The target is a toxin from Alphaproteobacteria, and the chain shown may be just one domain of it. The binding site is mostly helical, with hydrophobic and aromatic side chains lying beside acidic ones, and a short piece of strand at its edge.

Target sequence: MNYRLSAKAEADLIQIYIDGVQDFGVAQAETYQDKIDQTIELIAENPEMARLRDEITPPVRIHPVHAHVIIYLVDDNRMVRILRVRHGRENWPENPIG

The binder is a 122-residue nanobody, numbered sequentially along its chain.

Starting sequence: QVQLVESGGGLVQAGGSLRLSCAASGSDFSIILMGWYRQAPGKQRELVAVIRPSGKKRYADSVEGRSTISSDNAKNTVYLQLSSLKPEDTAVYYCNAGLLGLGVLSGYGDYWGQGTQVTVSS

In silico complex, binder last:
């Protein structure tokens, strides 16, 4: 079954791609996007593999992928909702979905 | 200088189909990303579909299963096939490109077409 990307998560992935092309070239940027896609698919197959982080407001689940973190929730229908894909060096714990 | 030109919009009945085209012309650029966005009256512009040079595609939830993005790289043209159209698909559709190598590095969102109106009647 599926996952859903928020509008902000879609924008995050686009910006990551553009930055990656600028910094490393198209081939590397495509590989990085493929890894993010694979990780999102793994999350969709195992929605609760990452614990809900109650210490964060609002509470979210976090899964790392290289230099980024995938921030997500699982809704009442067990649909994975990808909220953001943010750089690990950002202060995302203070405002995870932003 | 880059110019993006959308075409293919029009008035169509609900359940109908349209094929939108976005042709990029000019020199001194490489296209690294092309996408379609739409803006309905009183709404913010939203992503519809995006395609990368690898051919990988992504679609907004609202059009998933009802749209197909494709490209003809020889013509610098991107297509958006819309099907099973609903009145809520009524919007101006814009194409957007991320460009590299124009003497200035341009971010995604810098080059937009003029838009093509899609109106879906009930």
């Amino acid at each position: 079954m599926n996952y859903r990307l928020s509008a902000k998560a879609e924008a995050d992935l686009i910006q990551i791609y553009i930055d990656g092309v600028q910094d490393f070239g198209v081939a590397q940027a495509e590989t990085y996007q493929d890894k993010i896609d694979q990780t999102i698919e793994l999350i969709a197959e195992n929605p609760e593999m990452a614990r809900l982080r109650d210490e964060i407001t609002p509470p979210v689940r976090i899964h790392p992928v290289h230099a980024h973190v995938i921030i997500y929730l699982v809704d009442d229908n067990r649909m994975v909702r990808i909220l953001r894909v943010r750089h690990g060096r950002e202060n995302w714990p203070e405002n995870p979905i932003g | 200088q880059v110019q993006l030109v959308e075409s293919g919009g029009g008035l169509v009945q609900a359940g109908g189909s349209l094929r939108l085209s976005c042709a990029a012309s000019g020199s001194d650029f490489s296209i690294i990303l092309m996408g379609w966005y739409r803006q309905a009256p009183g709404k913010q512009r939203e992503l519809v579909a995006v395609i990368r040079p690898s051919g990988k595609k992504r679609y907004a939830d609202s059009v998933e299963g009802r749209s197909t993005i494709s490209s003809d790289n020889a013509k610098n043209t991107v297509y958006l096939q819309l099907s099973s159209l609903k009145p809520e698909d009524t919007a101006v559709y814009y194409c957007n490109a991320g460009l590299l190598g124009l003497g200035v590095l341009s971010g995604y969102g810098d080059y937009w077409g003029q838009g093509t109106q899609v109106t879906v009647s009930s």

All structures and binding outcomes here come from modelling, not measurement. Each mutant is compared with the parent sequence, meaning the best design up to that point.

L105K replaces a CDR3 leucine that rests against the target's Q22. Predicted binding is essentially unchanged, and the replacement is not kept. The lysine finds no steady partner, and the binder's I32 and S54 lose backbone hydrogen bonds to the target's Y17 and E30. The leucine contact appears to be dispensable.

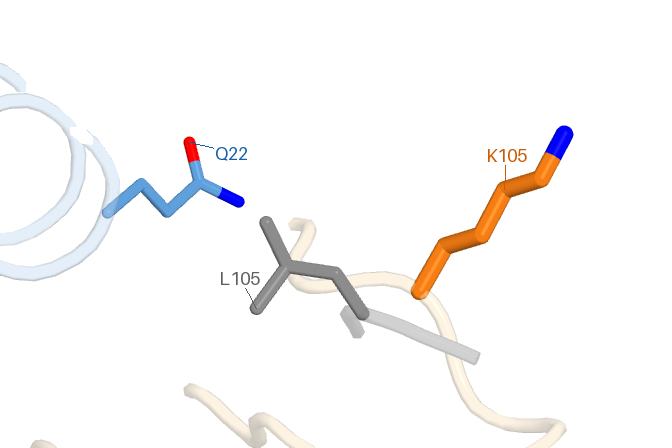
L105K beside the target's Q22, with the old side chain in gray, the new one in orange and target residues in blue. Only one of the repeated predictions is pictured each time, with dashes for its possible hydrogen bonds; only those that persist from model to model count as bonds in the text.

S54T+Y108K changes a CDR2 serine that hydrogen-bonds to the target's E30 and a CDR3 tyrosine that lies on its I14 and I18. Computed binding goes down. T54 keeps a hydrogen bond to E30, though not the backbone one, while K108 leaves the isoleucines for a salt bridge with the target's D19. The binder's R52 also loses its salt bridge to D34. The new charge pair may not repay these losses, but the two replacements cannot be judged separately.

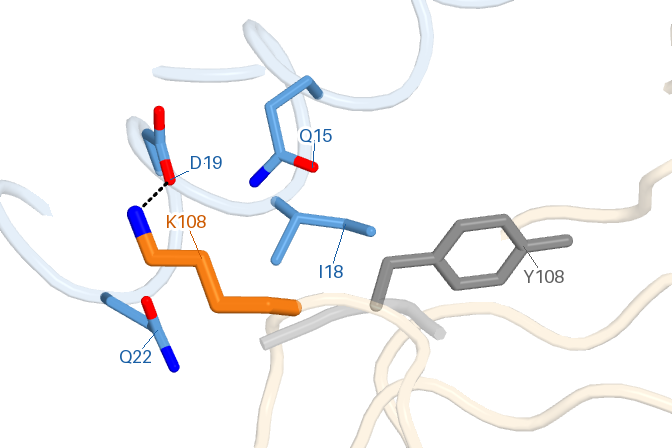
Y108K near the target's Q15, I18, D19 and Q22, with the parent overlaid on the mutant's pose.

S106N alters a CDR3 serine that has no steady contact with the target. The predicted effect is positive, and this mutant becomes the parent sequence. The asparagine has no partner either. Nearby, the binder's Y108 gains contact with the target's Q22, while a few contacts elsewhere lapse, including the R52 salt bridge to D34. A shift in the loop could be responsible, but the contacts do not clearly explain the gain.

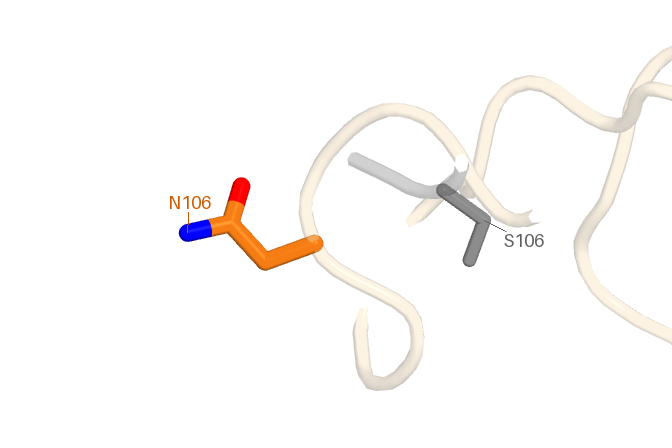
S106N, with the parent overlaid on the mutant's pose and no target residue close enough to draw.

Y108G removes the CDR3 ring that now touches the target's I18 and Q22. The replacement is predicted to be tolerated, with no clear gain, so the parent sequence stays. Glycine makes no steady contact and the binder adopts a different pose, so this says little about what the tyrosine contributes in the original one.

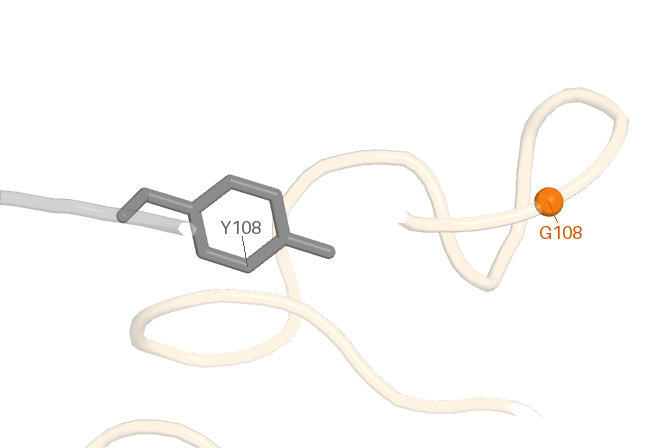
Y108G, with the parent overlaid on the mutant's pose and no target residue within drawing range.

V50R puts arginine in place of a CDR2 valine that sits against the target's I14. Predicted binding is sharply reduced, and the binder can no longer be placed reliably. A long, charged side chain probably cannot be accommodated where a compact one meets a hydrophobic surface.

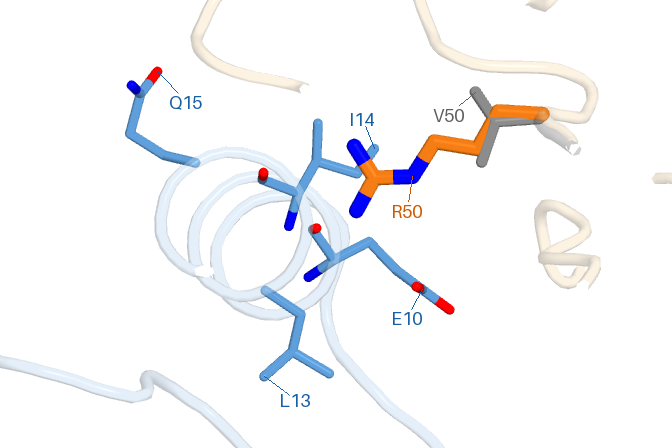
V50R near the target's E10, L13, I14 and Q15, with the mutant overlaid on the parent's pose.

R58Y replaces a CDR2 arginine that forms salt bridges with the target's E10 and D37 and leans on its L13. This mutant is expected to be a much weaker binder, and no trustworthy pose emerges. Tyrosine could in principle cover a leucine, but it has no positive charge to offer the acids, which is the likely problem.

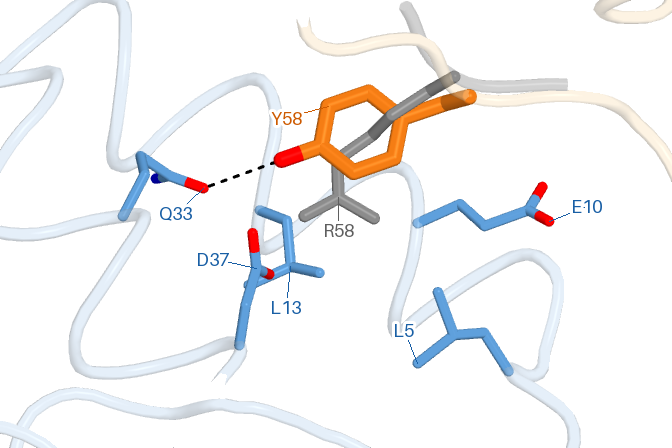
R58Y among the target's L5, E10, L13, Q33 and D37.

S54N enlarges the CDR2 serine that hydrogen-bonds to the target's E30. Computed binding goes down. The asparagine still bonds to E30 and also presses against it, so no missing bond accounts for the drop. Serine may simply fit this spot better than a larger side chain.

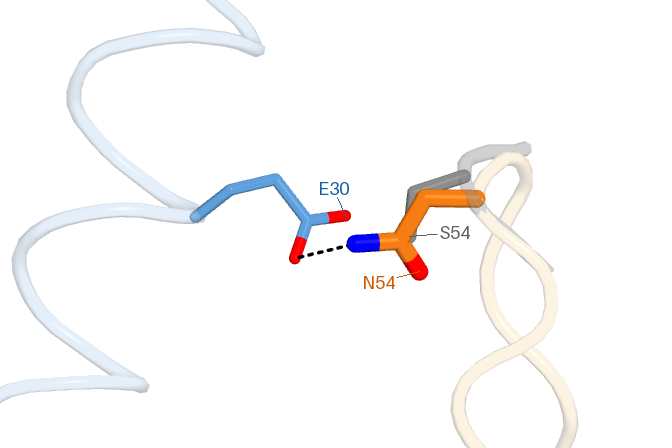
S54N next to the target's E30.

S54L+Y108F removes two hydroxyl groups, from the serine bonded to the target's E30 and from the tyrosine on its I18 and Q22. The predicted effect is negative. L54 touches E30 without a hydrogen bond, and F108 lies on I14 and I18 instead. New contacts from the binder's R52 and P53 do not rescue the mutant. Leucine is a poor chemical match for a carboxylate, although the phenylalanine may share the blame.

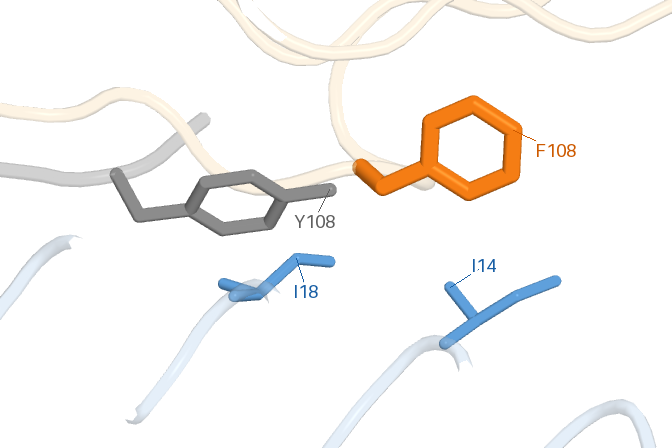
Y108F beside the target's I14 and I18, with the parent overlaid on the mutant's pose.

I32V+L33F changes neighbours in CDR1. I32 touches the target's V21 and makes a backbone hydrogen bond to its Y17, while L33 lies against Y17 and I18. The pair is predicted to be very damaging, leaving no dependable model of the complex. Crowding by the phenylalanine ring is a plausible cause, but neither replacement is tested alone.

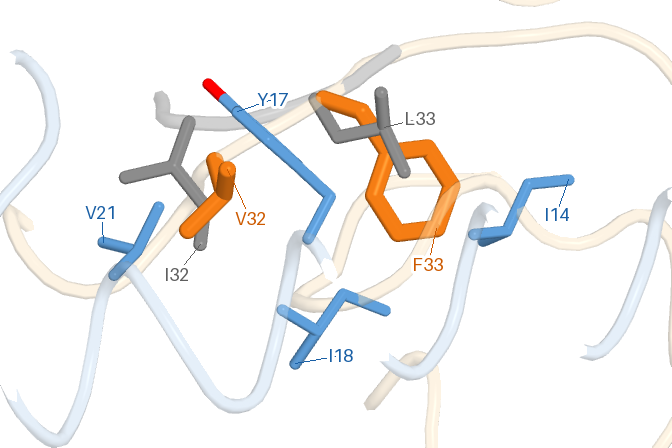
I32V+L33F near the target's I14, Y17, I18 and V21, with the mutant overlaid on the parent's pose.

S54K+R58H replaces both the serine that bonds to the target's E30 and the arginine that bridges its E10 and D37. Computed binding goes down steeply, and the binder's position becomes uncertain. Histidine is shorter than arginine and mostly neutral, so the result fits R58Y. It also fits a preference for serine at 54, even over a lysine whose charge would seem to suit E30.

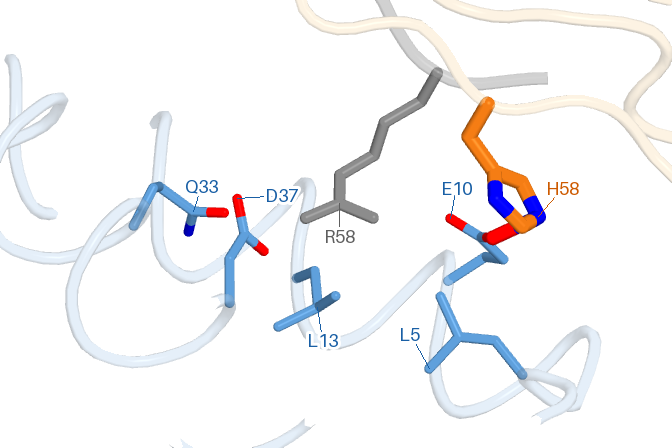
R58H among the target's L5, E10, L13, Q33 and D37.

L100I+G109Y changes two CDR3 residues, neither in steady contact with the target. Predicted binding is improved, and both replacements are carried forward. I100 reaches the target's V21, while Y109 has no lasting partner. In CDR1, I32 now rests against the target's Y17 and L33 lets go of I18. Better cover of V21 may help, though the tyrosine could also act through the shape of the loop.

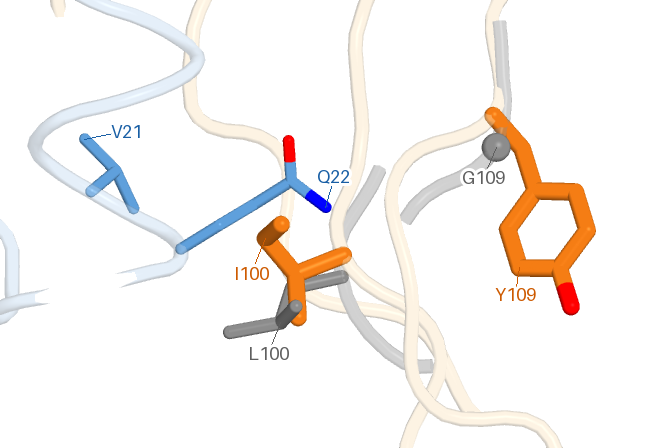
L100I+G109Y near the target's V21 and Q22.

I32V+G98N+L105T+Y108V combines one CDR1 replacement with three in CDR3. In the parent sequence, I32 touches the target's Y17 and V21, Y108 touches its I18 and Q22, and G98 and L105 have no steady contacts. The mutant is expected to be a stronger binder and becomes the parent sequence.

V32 keeps the backbone hydrogen bond to Y17 and contacts V21 and V26. N98 meets I18, V108 spans I18, V21 and Q22, and T105 stays free. The binder's L33 also regains I18. Compact side chains seem to nest well on this hydrophobic patch, although no single replacement can take the credit. Since valine works at 32 here, L33F becomes the likelier culprit in I32V+L33F.

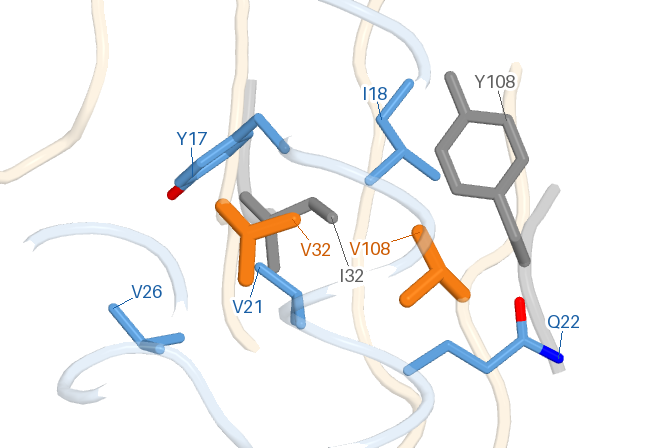
I32V+Y108V against the target's Y17, I18, V21, Q22 and V26.

V32L+I100Y changes two binder residues that share the target's V21, with V32 also touching V26 and bonding to Y17. Predicted binding is greatly reduced, and modelling yields no convincing pose. Both new side chains are larger and lack the branch next to the backbone that valine and isoleucine have, so either or both may crowd the area around V21.

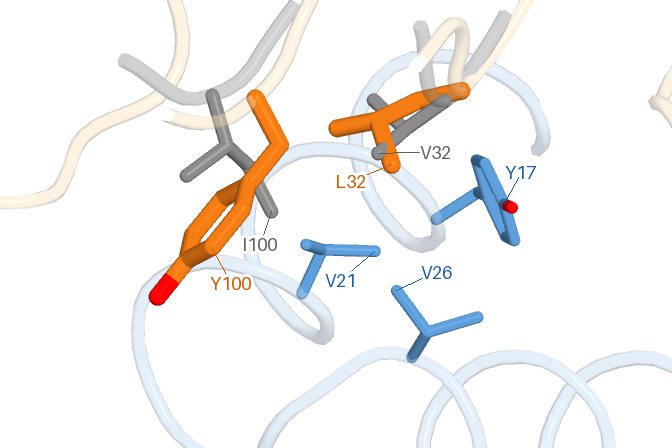
V32L+I100Y near the target's Y17, V21 and V26.

P53A+N98L replaces a CDR2 proline that only grazes the target's Y17 and the CDR3 asparagine on its I18. The predicted effect is strongly negative. A53 has no steady contact, and L98 still touches I18. However, the binder's V32 loses its hold on Y17 and V21, and V108 comes off I18. Either replacement might unsettle the loops, and a more hydrophobic residue facing I18 is evidently no guarantee of a better fit.

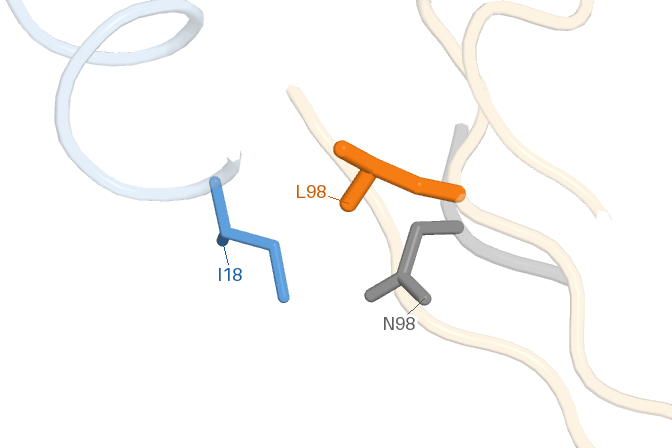
N98L beside the target's I18.

P53Y+K57A changes the same proline at the edge of the target's Y17, along with a CDR2 lysine that has no steady partner. The pair is predicted to be advantageous and joins the parent sequence. Y53 lies against the target's V26 and makes backbone hydrogen bonds with Y17 and E30, while A57 stays out of contact. The binder's R52 recovers its salt bridge to D34, and S54 its backbone bond to E30. The tyrosine may seat CDR2 more firmly, though its effect is not separated from that of K57A.

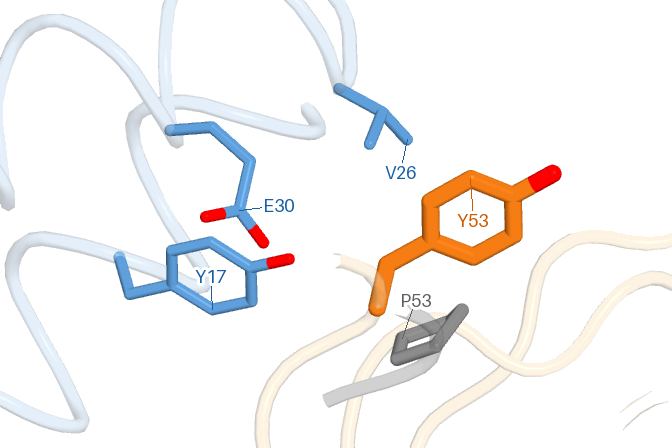
P53Y among the target's Y17, V26 and E30.

M34W+G107R replaces a CDR1 methionine with no steady target contact and a CDR3 glycine that just brushes the target's Q22. Computed binding goes up, and both replacements are kept. W34 gains no partner, and R107 still only skims Q22, so the contacts leave the improvement unexplained.

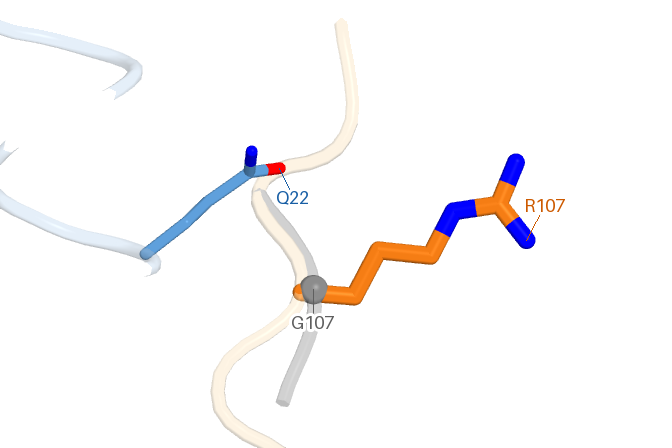
G107R near the target's Q22.

This last mutant is the best design overall, with a confidently modelled interface and far better predicted binding than the start. It carries I32V+M34W+P53Y+K57A+G98N+L100I+L105T+S106N+G107R+Y108V+G109Y.

Final sequence: QVQLVESGGGLVQAGGSLRLSCAASGSDFSIVLWGWYRQAPGKQRELVAVIRYSGKARYADSVEGRSTISSDNAKNTVYLQLSSLKPEDTAVYYCNANLIGLGVTNRVYDYWGQGTQVTVSS

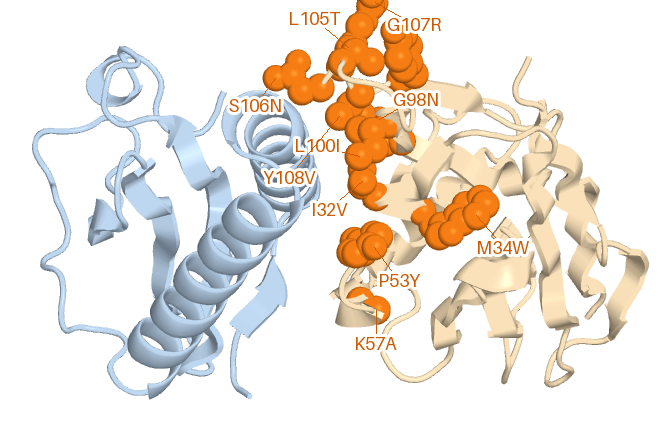
The final complex, with the target in pale blue, the binder in pale orange and side chains that differ from the start as orange spheres.

The predictions favor a binder that matches two kinds of surface. The target's hydrophobic patch of I14, Y17, I18, V21 and V26 is best met mainly by compact aliphatic side chains: the binder's V32, L33, V50 and V108, helped by framework L47. N98 sits on I18, and there is room for an aromatic Y53 beside V26.

The target's acidic residues call for positive charge and hydrogen bonds. The binder's R58 pairs with E10, R52 with E30, D34 and D37, and K56 with D34, while a small S54 bonds to E30. At the edge, the binder's D61 pairs with the target's R4. Of these charged binder residues, only R58 is tested by replacement.

The predictions argue against losing arginine at 58, introducing it at 50, or enlarging serine 54. On the less certain evidence of paired replacements, they also disfavor L33F, V32L+I100Y and P53A+N98L. Binder positions with little or no target contact, such as 106, remain worth varying, since computed binding can improve there without any new contact from the replaced residue.